A nanobody against a catfish CARD domain

The target was a CARD domain-containing protein from Siluroidei, the catfishes. The binding site spanned a helical face and a neighbouring loop, and the binder was a nanobody of 120 residues.

Target sequence: MESLRKNKVFLIETLSGDASICLQYVQNDNIITKRDYNNLNQPNHTEEKIIINLLDNLTNKGDETCRKFLKLLEKDEFQEIFPQLKKLFTPVSDWRV

Starting nanobody: QVQLQESGGGLVQPGGSLRLSCAASGSSSSLRTMGWYRQDPGKGRELVALITSSGIPLYAGSVKGRFTISRDNAKNTVYLEMSSLKPEDTAVYYCNAIQRLGRGFREEFWGQGTQVTVSS

Computed backbone of the complex, before any changes:
């Protein structure tokens, strides 16, 4: 949770490149519920707004949810979509909750 | 305006194969993620597979290892190769695409759907 808060601006900037695919990965990995997905996936929101709301949702759900999200950020396929994440996960110790 | 046209659905026996296609027409230079959802009668749409513009796929657990998504960016077409089909795969399959708009906005498009029926 602390690592997520410290890096919130970086994550917003990075994941706003494709908020739609980010939401699908987060739902597909069961980090958020279908109801959460529907509430976040607002067609009248910018991609930046969607990511801000996602990160706030994750923080409110607690440490276990944030750990699942950090594991998603480490996945090779996810980092191929968002390559800026690779810079922060070498070394990865700064991203632990 | 983007329009999506699905093709390739039909009736197939269990264990069979089908290939779905979805072509995007209109101004499609800013399309990003494309993919497939499916819907059983009386249920909501569920994710089947997505693919990014750079070719990175995401599969639902229920189809991983049996379905393969691909895209041809020159044709603005996404494909779903379905193998080892089961009766549980029976559904209407919908093509989906996300278009980037200006100022950080996006728009989502859906096709009309194509029926896939897996039955003996």
């Amino acid at each position: 949770m602390e690592s997520l808060r410290k890096n919130k601006v970086f994550l917003i900037e990075t994941l706003s490149g494709d908020a739609s695919i980010c939401l699908q990965y987060v739902q597909n990995d069961n980090i958020i519920t279908k109801r959460d997905y529907n509430n976040l996936n607002q067609p009248n929101h910018t991609e930046e707004k969607i990511i801000i709301n996602l990160l706030d949702n994750l923080t409110n759900k607690g440490d276990e949810t944030c750990r699942k999200f950090l594991k998603l950020l480490e996945k090779d396929e996810f980092q191929e979509i968002f390559p800026q994440l690779k810079k922060l996960f070498t070394p990865v110790s700064d991203w632990r909750v | 305006q983007v329009q999506l046209q699905e093709s390739g659905g039909g009736l197939v026996q269990p264990g069979g194969s089908l290939r779905l296609s979805c072509a995007a027409s209109g101004s499609s230079s800013s399309l990003r993620t494309m993919g497939w959802y499916r819907q059983d009668p009386g249920k909501g749409r569920e994710l089947v597979a997505l693919i990014t513009s750079s070719g990175i796929p995401l599969y639902a657990g229920s189809v991983k290892g049996r379905f393969t998504i691909s895209r041809d960016n020159a044709k603005n077409t996404v494909y779903l190769e379905m193998s080892s089909l089961k009766p549980e795969d029976t559904a209407v399959y919908y093509c989906n695409a996300i278009q980037r708009l200006g100022r950080g906005f996006r728009e989502e498009f859906w096709g009309q759907g194509t029926q896939v029926t897996v039955s003996s």

All structures and outcomes here were computed, so they are predictions of binding rather than measurements. Residues are numbered sequentially along each chain, not by an antibody scheme. Each variant was made from, and compared with, the best design so far, called the incumbent.

At the start, the nanobody's CDR1 met target G17, D18 and E47. CDR2 lay along target I21, Q24, Y25 and N28 and reached E80 and I81, while CDR3 engaged the target stretch from N41 to E47.

The first variant changed L to Y at position 58, R to W at 100 and F to D at 105. It was predicted to bind far more weakly and could not be placed reliably on the target. L58 in CDR2 had rested against target Q24, Y25 and N28. In CDR3, R100 had hydrogen-bonded to the target's G17 backbone, and F105 had covered target H45 and T46. Added bulk or the loss of that ring could have been responsible.

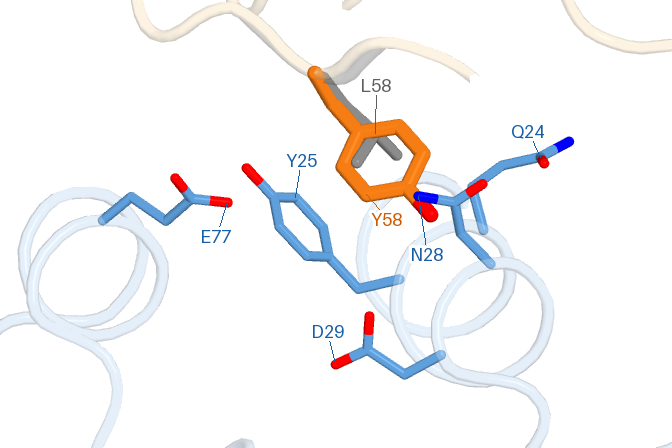
L to Y at 58, laid onto the earlier pose near target Q24, Y25 and N28, with the old side chain gray, the new one orange and target residues blue. In every panel, a dashed line is a polar contact in that particular model; only those that persist from model to model count as bonds in the text.

Next came G to S at position 104 and F to I at 105, and computed binding fell sharply. No dependable pose emerged. G104 had formed a backbone-to-backbone hydrogen bond with target E47. Glycine allows conformations that other residues resist, and isoleucine lacks a flat ring, so either edit might have spoiled the fit of CDR3.

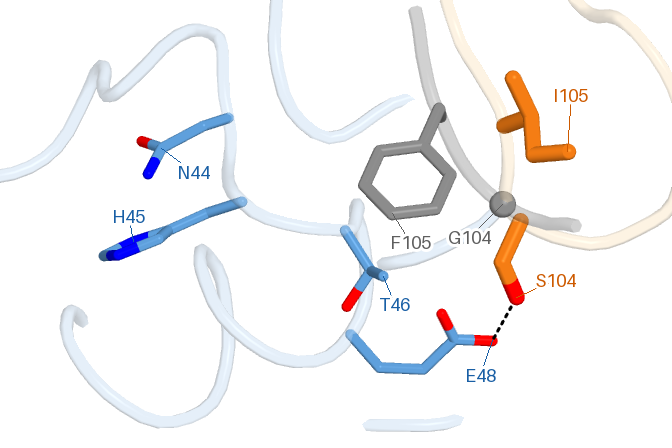
G to S at 104 and F to I at 105, beside target H45 and T46.

With G to R at position 104 and F to N at 105, the predicted effect was strongly negative and the pose uncertain. A long, charged side chain replaced the glycine that met target E47, and a small amide replaced the ring over target H45 and T46.

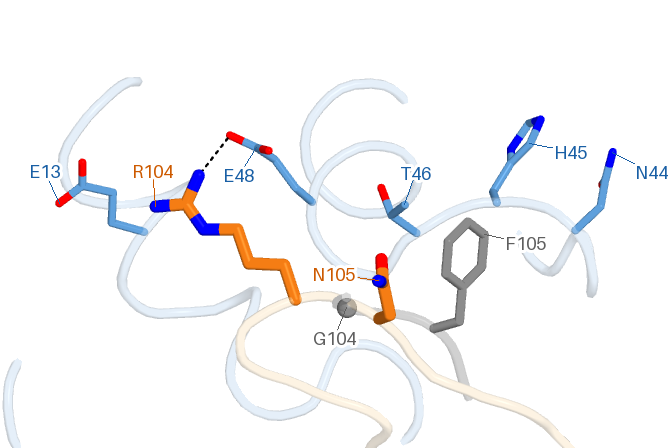
G to R at 104 and F to N at 105, near target H45, T46 and E48.

Changing Y to E at position 59, G to R at 104 and F to Y at 105 was expected to reduce affinity greatly. The model settled on no trustworthy complex. Position 105 stayed aromatic, and Y59 had bonded to target N28 through its backbone, which glutamate also has. Suspicion therefore fell on the lost glycine, though it was not tested alone.

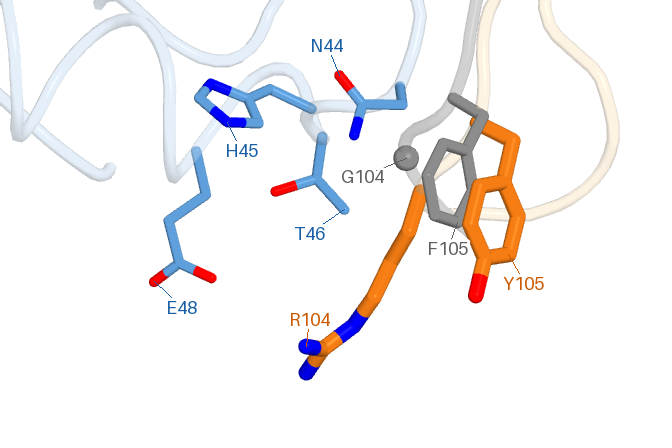
G to R at 104 and F to Y at 105, near target N44, H45 and T46.

A variant with L to Y at position 58 and R to N at 103 was predicted to bind much more weakly, and its placement was unreliable. R103 in CDR3 had only grazed target T46, whereas L58 sat against target Q24, Y25 and N28. The larger tyrosine may not have fitted there.

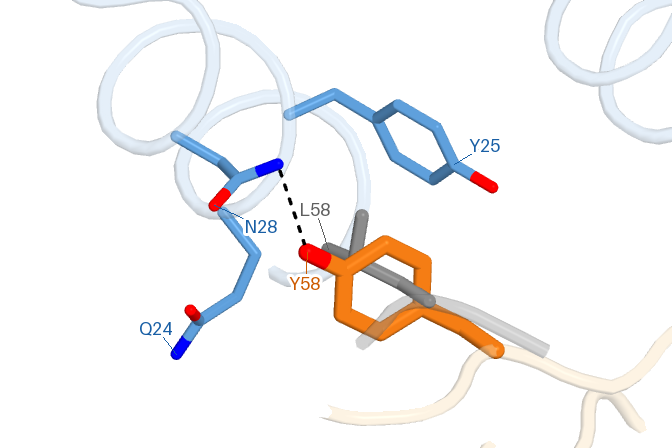
L to Y at 58, beside target Q24, Y25 and N28.

I to V at position 98 together with F to Y at 105 was expected to enhance affinity. V98 in CDR3 brushed target S20, as isoleucine had, and Y105 lay over target H45 and T46, as phenylalanine had. Tyrosine keeps the ring and adds a hydroxyl, which may suit this polar loop, but the contacts did not explain the gain. Both edits were carried into the new incumbent.

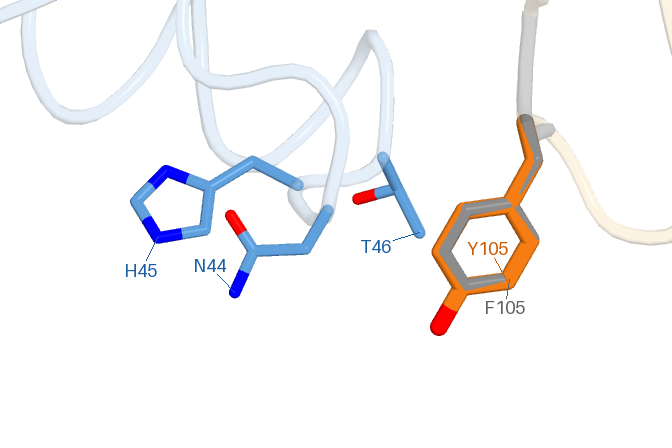
F to Y at 105, beside target N44, H45 and T46.

Computed binding dropped steeply after R to Y at position 100, G to N at 104 and R to K at 106, with no convincing pose. In the incumbent, R100 only skimmed target E47. R106 in CDR3 lay against E47 and hydrogen-bonded to target N41 and the Q42 backbone. Lysine retains the charge but not arginine's broad, branched bonding group, and the glycine was gone as well.

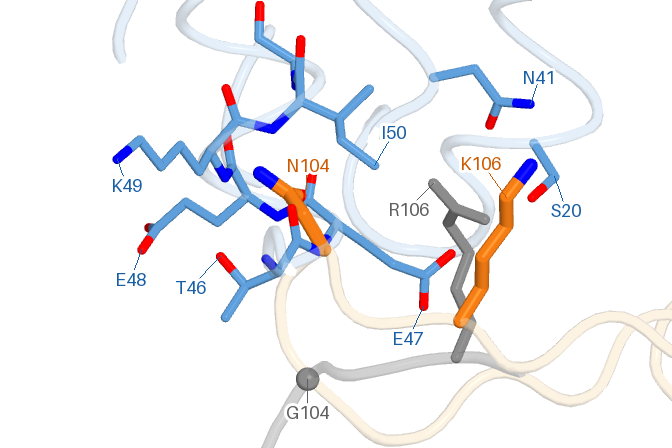
R to K at 106 and G to N at 104, laid onto the earlier pose near target N41, T46 and E47.

The combination of R to L at position 32, I to L at 56 and R to N at 106 was expected to hurt badly, and its binding mode was unresolved. R32 in CDR1 had bonded to the target's G17 backbone, touched D18 and formed a salt bridge with E47. I56 in CDR2 had leaned on target E80 and I81. Removing both arginines plausibly left the acidic D18 and E47 region without complementary charge.

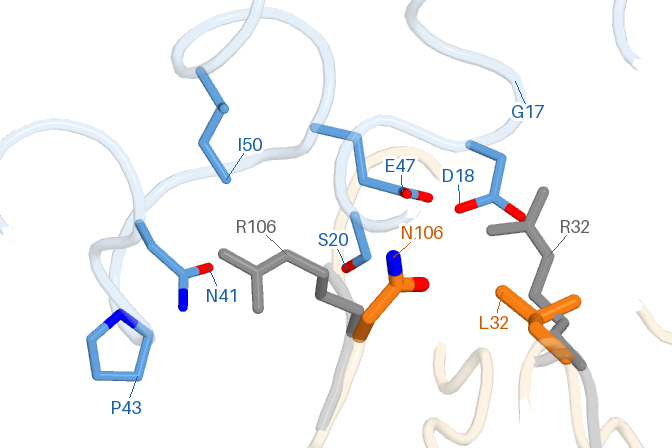
R to N at 106 and R to L at 32, laid onto the earlier pose near target D18, N41 and E47.

For R to K at position 32, Y to S at 59 and E to L at 108, the predicted effect was negative. K32 kept the arginine's contacts, and S59 kept the backbone bond to target N28. L108 in CDR3 lightly touched target S20 as well as N41, and framework L47 gained contact with target Q24. These contacts offered no clear reason for the decline.

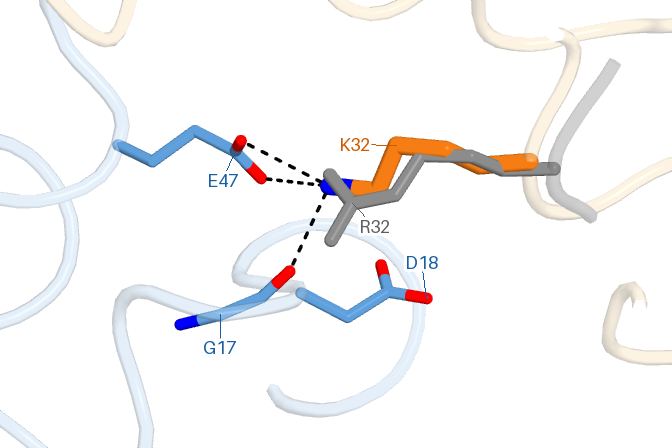
R to K at 32, beside target G17, D18 and E47.

R to E at position 32, T to I at 33 and P to A at 57 were together expected to reduce affinity severely. E32 lost the bond to target G17 and the salt bridge to E47, probably repelled by the acidic patch. I33 traded a hydrogen bond to target D18 for contact with S20 and I21. A57 in CDR2 lost the backbone bond to target Y25, and the binder's T52 came away from target I81.

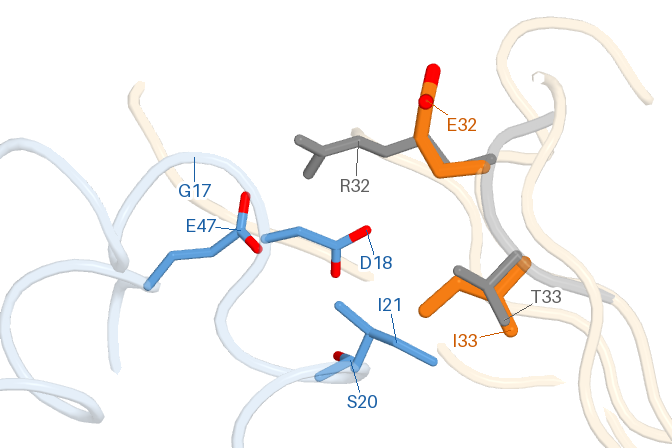
R to E at 32 and T to I at 33, near target D18, I21 and E47.

Another variant carried G to P at position 104, Y to N at 105 and R to T at 106. Computed binding went down a long way, and no credible pose remained. Proline constrains the backbone and has no amide hydrogen to donate, while the other edits removed the ring over target H45 and the arginine reaching target N41.

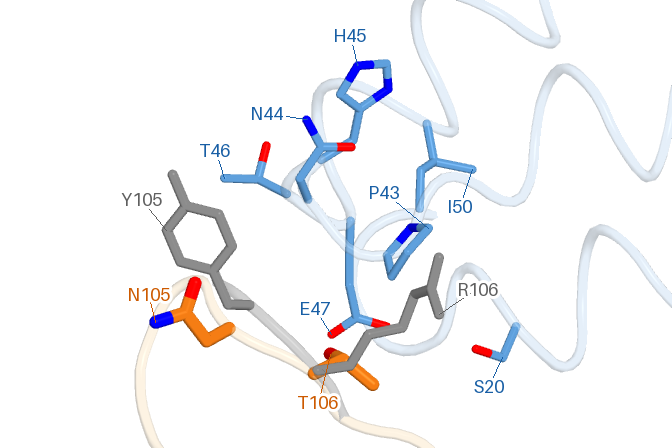
R to T at 106 and Y to N at 105, laid onto the earlier pose near target H45, T46 and E47.

Pairing T to S at position 52 with R to N at 106 gave a strongly negative predicted effect. S52 in CDR2 left target I81 and only grazed I21, although the binder's I56 gained target E77. N106 hydrogen-bonded to target E47 but lost the bonds to N41 and Q42. Asparagine was probably too short to reach that part of the loop.

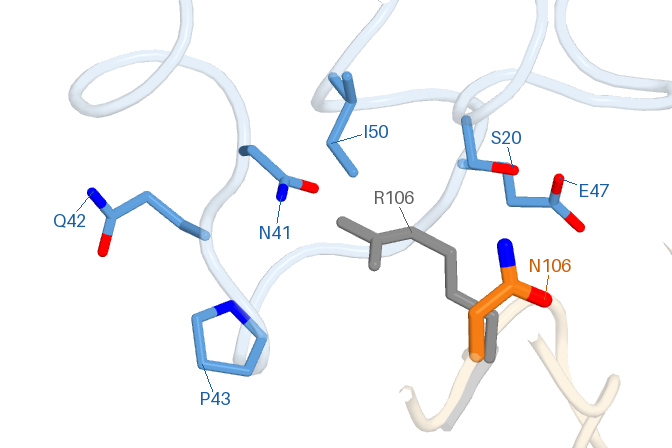
R to N at 106, near target N41, Q42 and E47.

T to F at position 52 with Y to Q at 59 was predicted to bind far more weakly, and the model could not dock it with confidence. T52 had sat against target I81, where a phenyl ring may have been too large. Y59's bond to target N28 had used only its backbone, though an effect of glutamine could not be excluded.

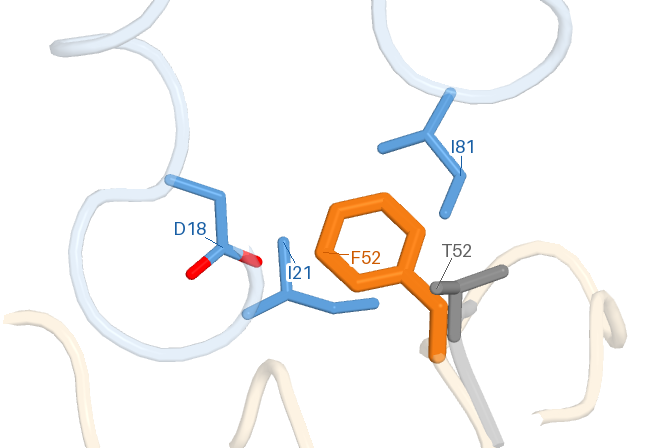
T to F at 52, near target D18, I21 and I81.

The edits Y to H at position 59, G to L at 104 and E to D at 108 were expected to hurt considerably, leaving the pose in doubt. Y59 had met target N28 through its backbone, and E108 had scarcely reached target N41. A bulky leucine where the binder's backbone joined target E47 seemed the likeliest cause.

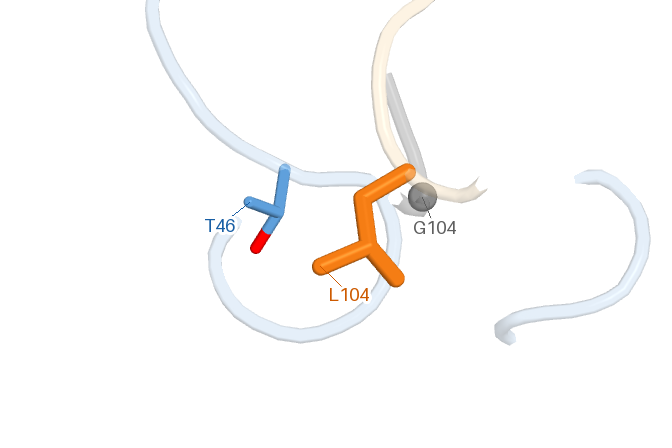
G to L at 104, beside target T46.

With T to P at position 33, T to S at 52 and I to V at 56, the nanobody was predicted to bind more tightly. P33 gave up the hydrogen bond to target D18 and nestled against D18 and I21. S52 kept contact with target I81, V56 added target E77 to E80 and I81, and the binder's R106 gained target I50. Smaller CDR2 side chains and a stiffer CDR1 may have allowed a closer fit, but no edit could be credited alone. Since S52 appeared here too, the earlier loss with S52 and N106 more likely came from N106. This variant became the incumbent, with all its edits retained.

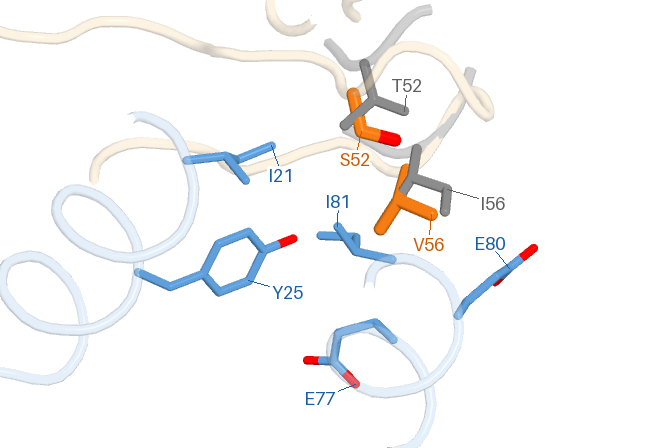
I to V at 56 and T to S at 52, near target E77, E80 and I81.

After G to S at position 104 and Y to L at 105, computed binding went down markedly. S104 preserved the backbone bond to target E47 and added contact with T46. L105, however, lost target H45 and barely reached T46. This suggested that the ring mattered, although serine might also have strained the loop.

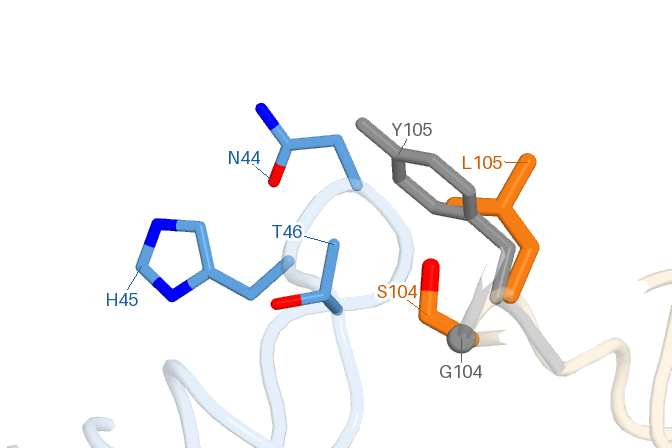
Y to L at 105 and G to S at 104, beside target H45 and T46.

S to H at position 54, L to F at 58 and Y to S at 105 had a large negative predicted effect, with no reliable pose. S54 in CDR2 had lain at the edge of target E80 and I81. The variant put rings there and against target Q24, Y25 and N28, while removing the ring over target H45. Any of these changes could have disrupted the fit.

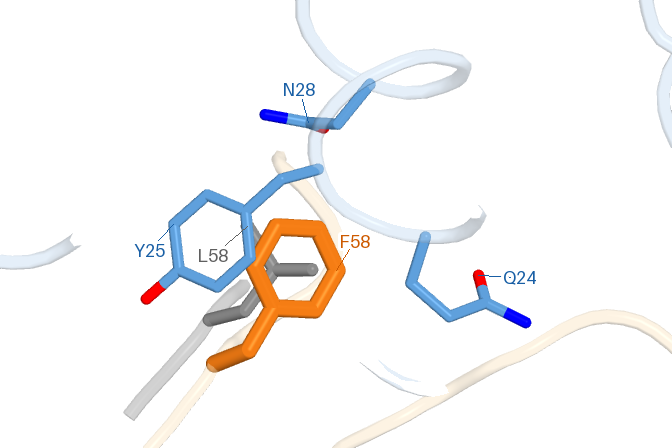
L to F at 58, beside target Q24, Y25 and N28.

Changing R to S at position 100, R to G at 103 and R to F at 106 was expected to reduce affinity greatly. S100 made no lasting target contact, and G103 still grazed target T46. F106 stayed against target E47 and I50 but could not reproduce arginine's hydrogen bonds to S20, N41 and Q42. The binder's R32 gained a salt bridge to target D18, while P33 lost touch with D18. The missing bonds and reduced positive charge were plausible causes.

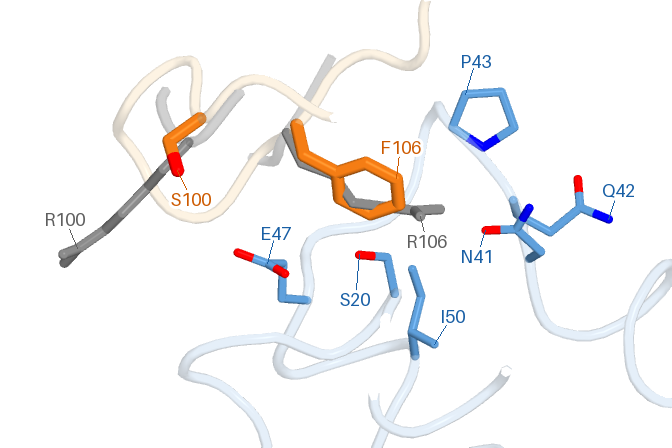
R to F at 106 and R to S at 100, near target S20, N41, Q42 and E47.

The best design overall carried T to P at position 33, T to S at 52, I to V at 56, I to V at 98 and F to Y at 105. It was predicted to bind far more tightly than the starting nanobody, with a confidently modelled interface.

Final nanobody: QVQLQESGGGLVQPGGSLRLSCAASGSSSSLRPMGWYRQDPGKGRELVALISSSGVPLYAGSVKGRFTISRDNAKNTVYLEMSSLKPEDTAVYYCNAVQRLGRGYREEFWGQGTQVTVSS

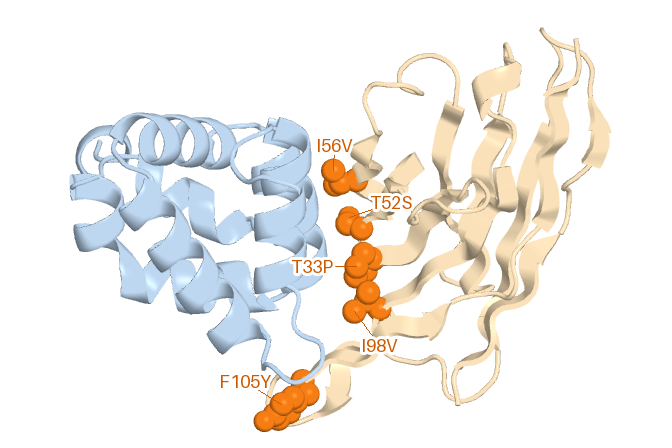
The whole final complex, with the target pale blue, the nanobody pale orange and side chains that differ from the start as orange spheres.

For this target, the predictions favored a CDR3 with glycine at 104 for the backbone bond to target E47, an aromatic ring at 105 over target H45 and T46, and arginine at 106 to bond with target S20, N41 and Q42. In CDR1, they favored arginine at 32 beside target G17 and D18, and proline at 33 against target D18 and I21. Along the helices, they favored compact side chains: S52 and V56 near target I81, L58 against target Q24, Y25 and N28, and V98 by target S20. The binder's Y37 and L50 also met target Q24, and the backbones of P57 and Y59 bonded to target Y25 and N28. Because edits were always combined, these preferences remain inferences. On that evidence, the changes to avoid are rings at 52 or 58, an acid at 32, a nonaromatic residue at 105, and any replacement of G104 or R106.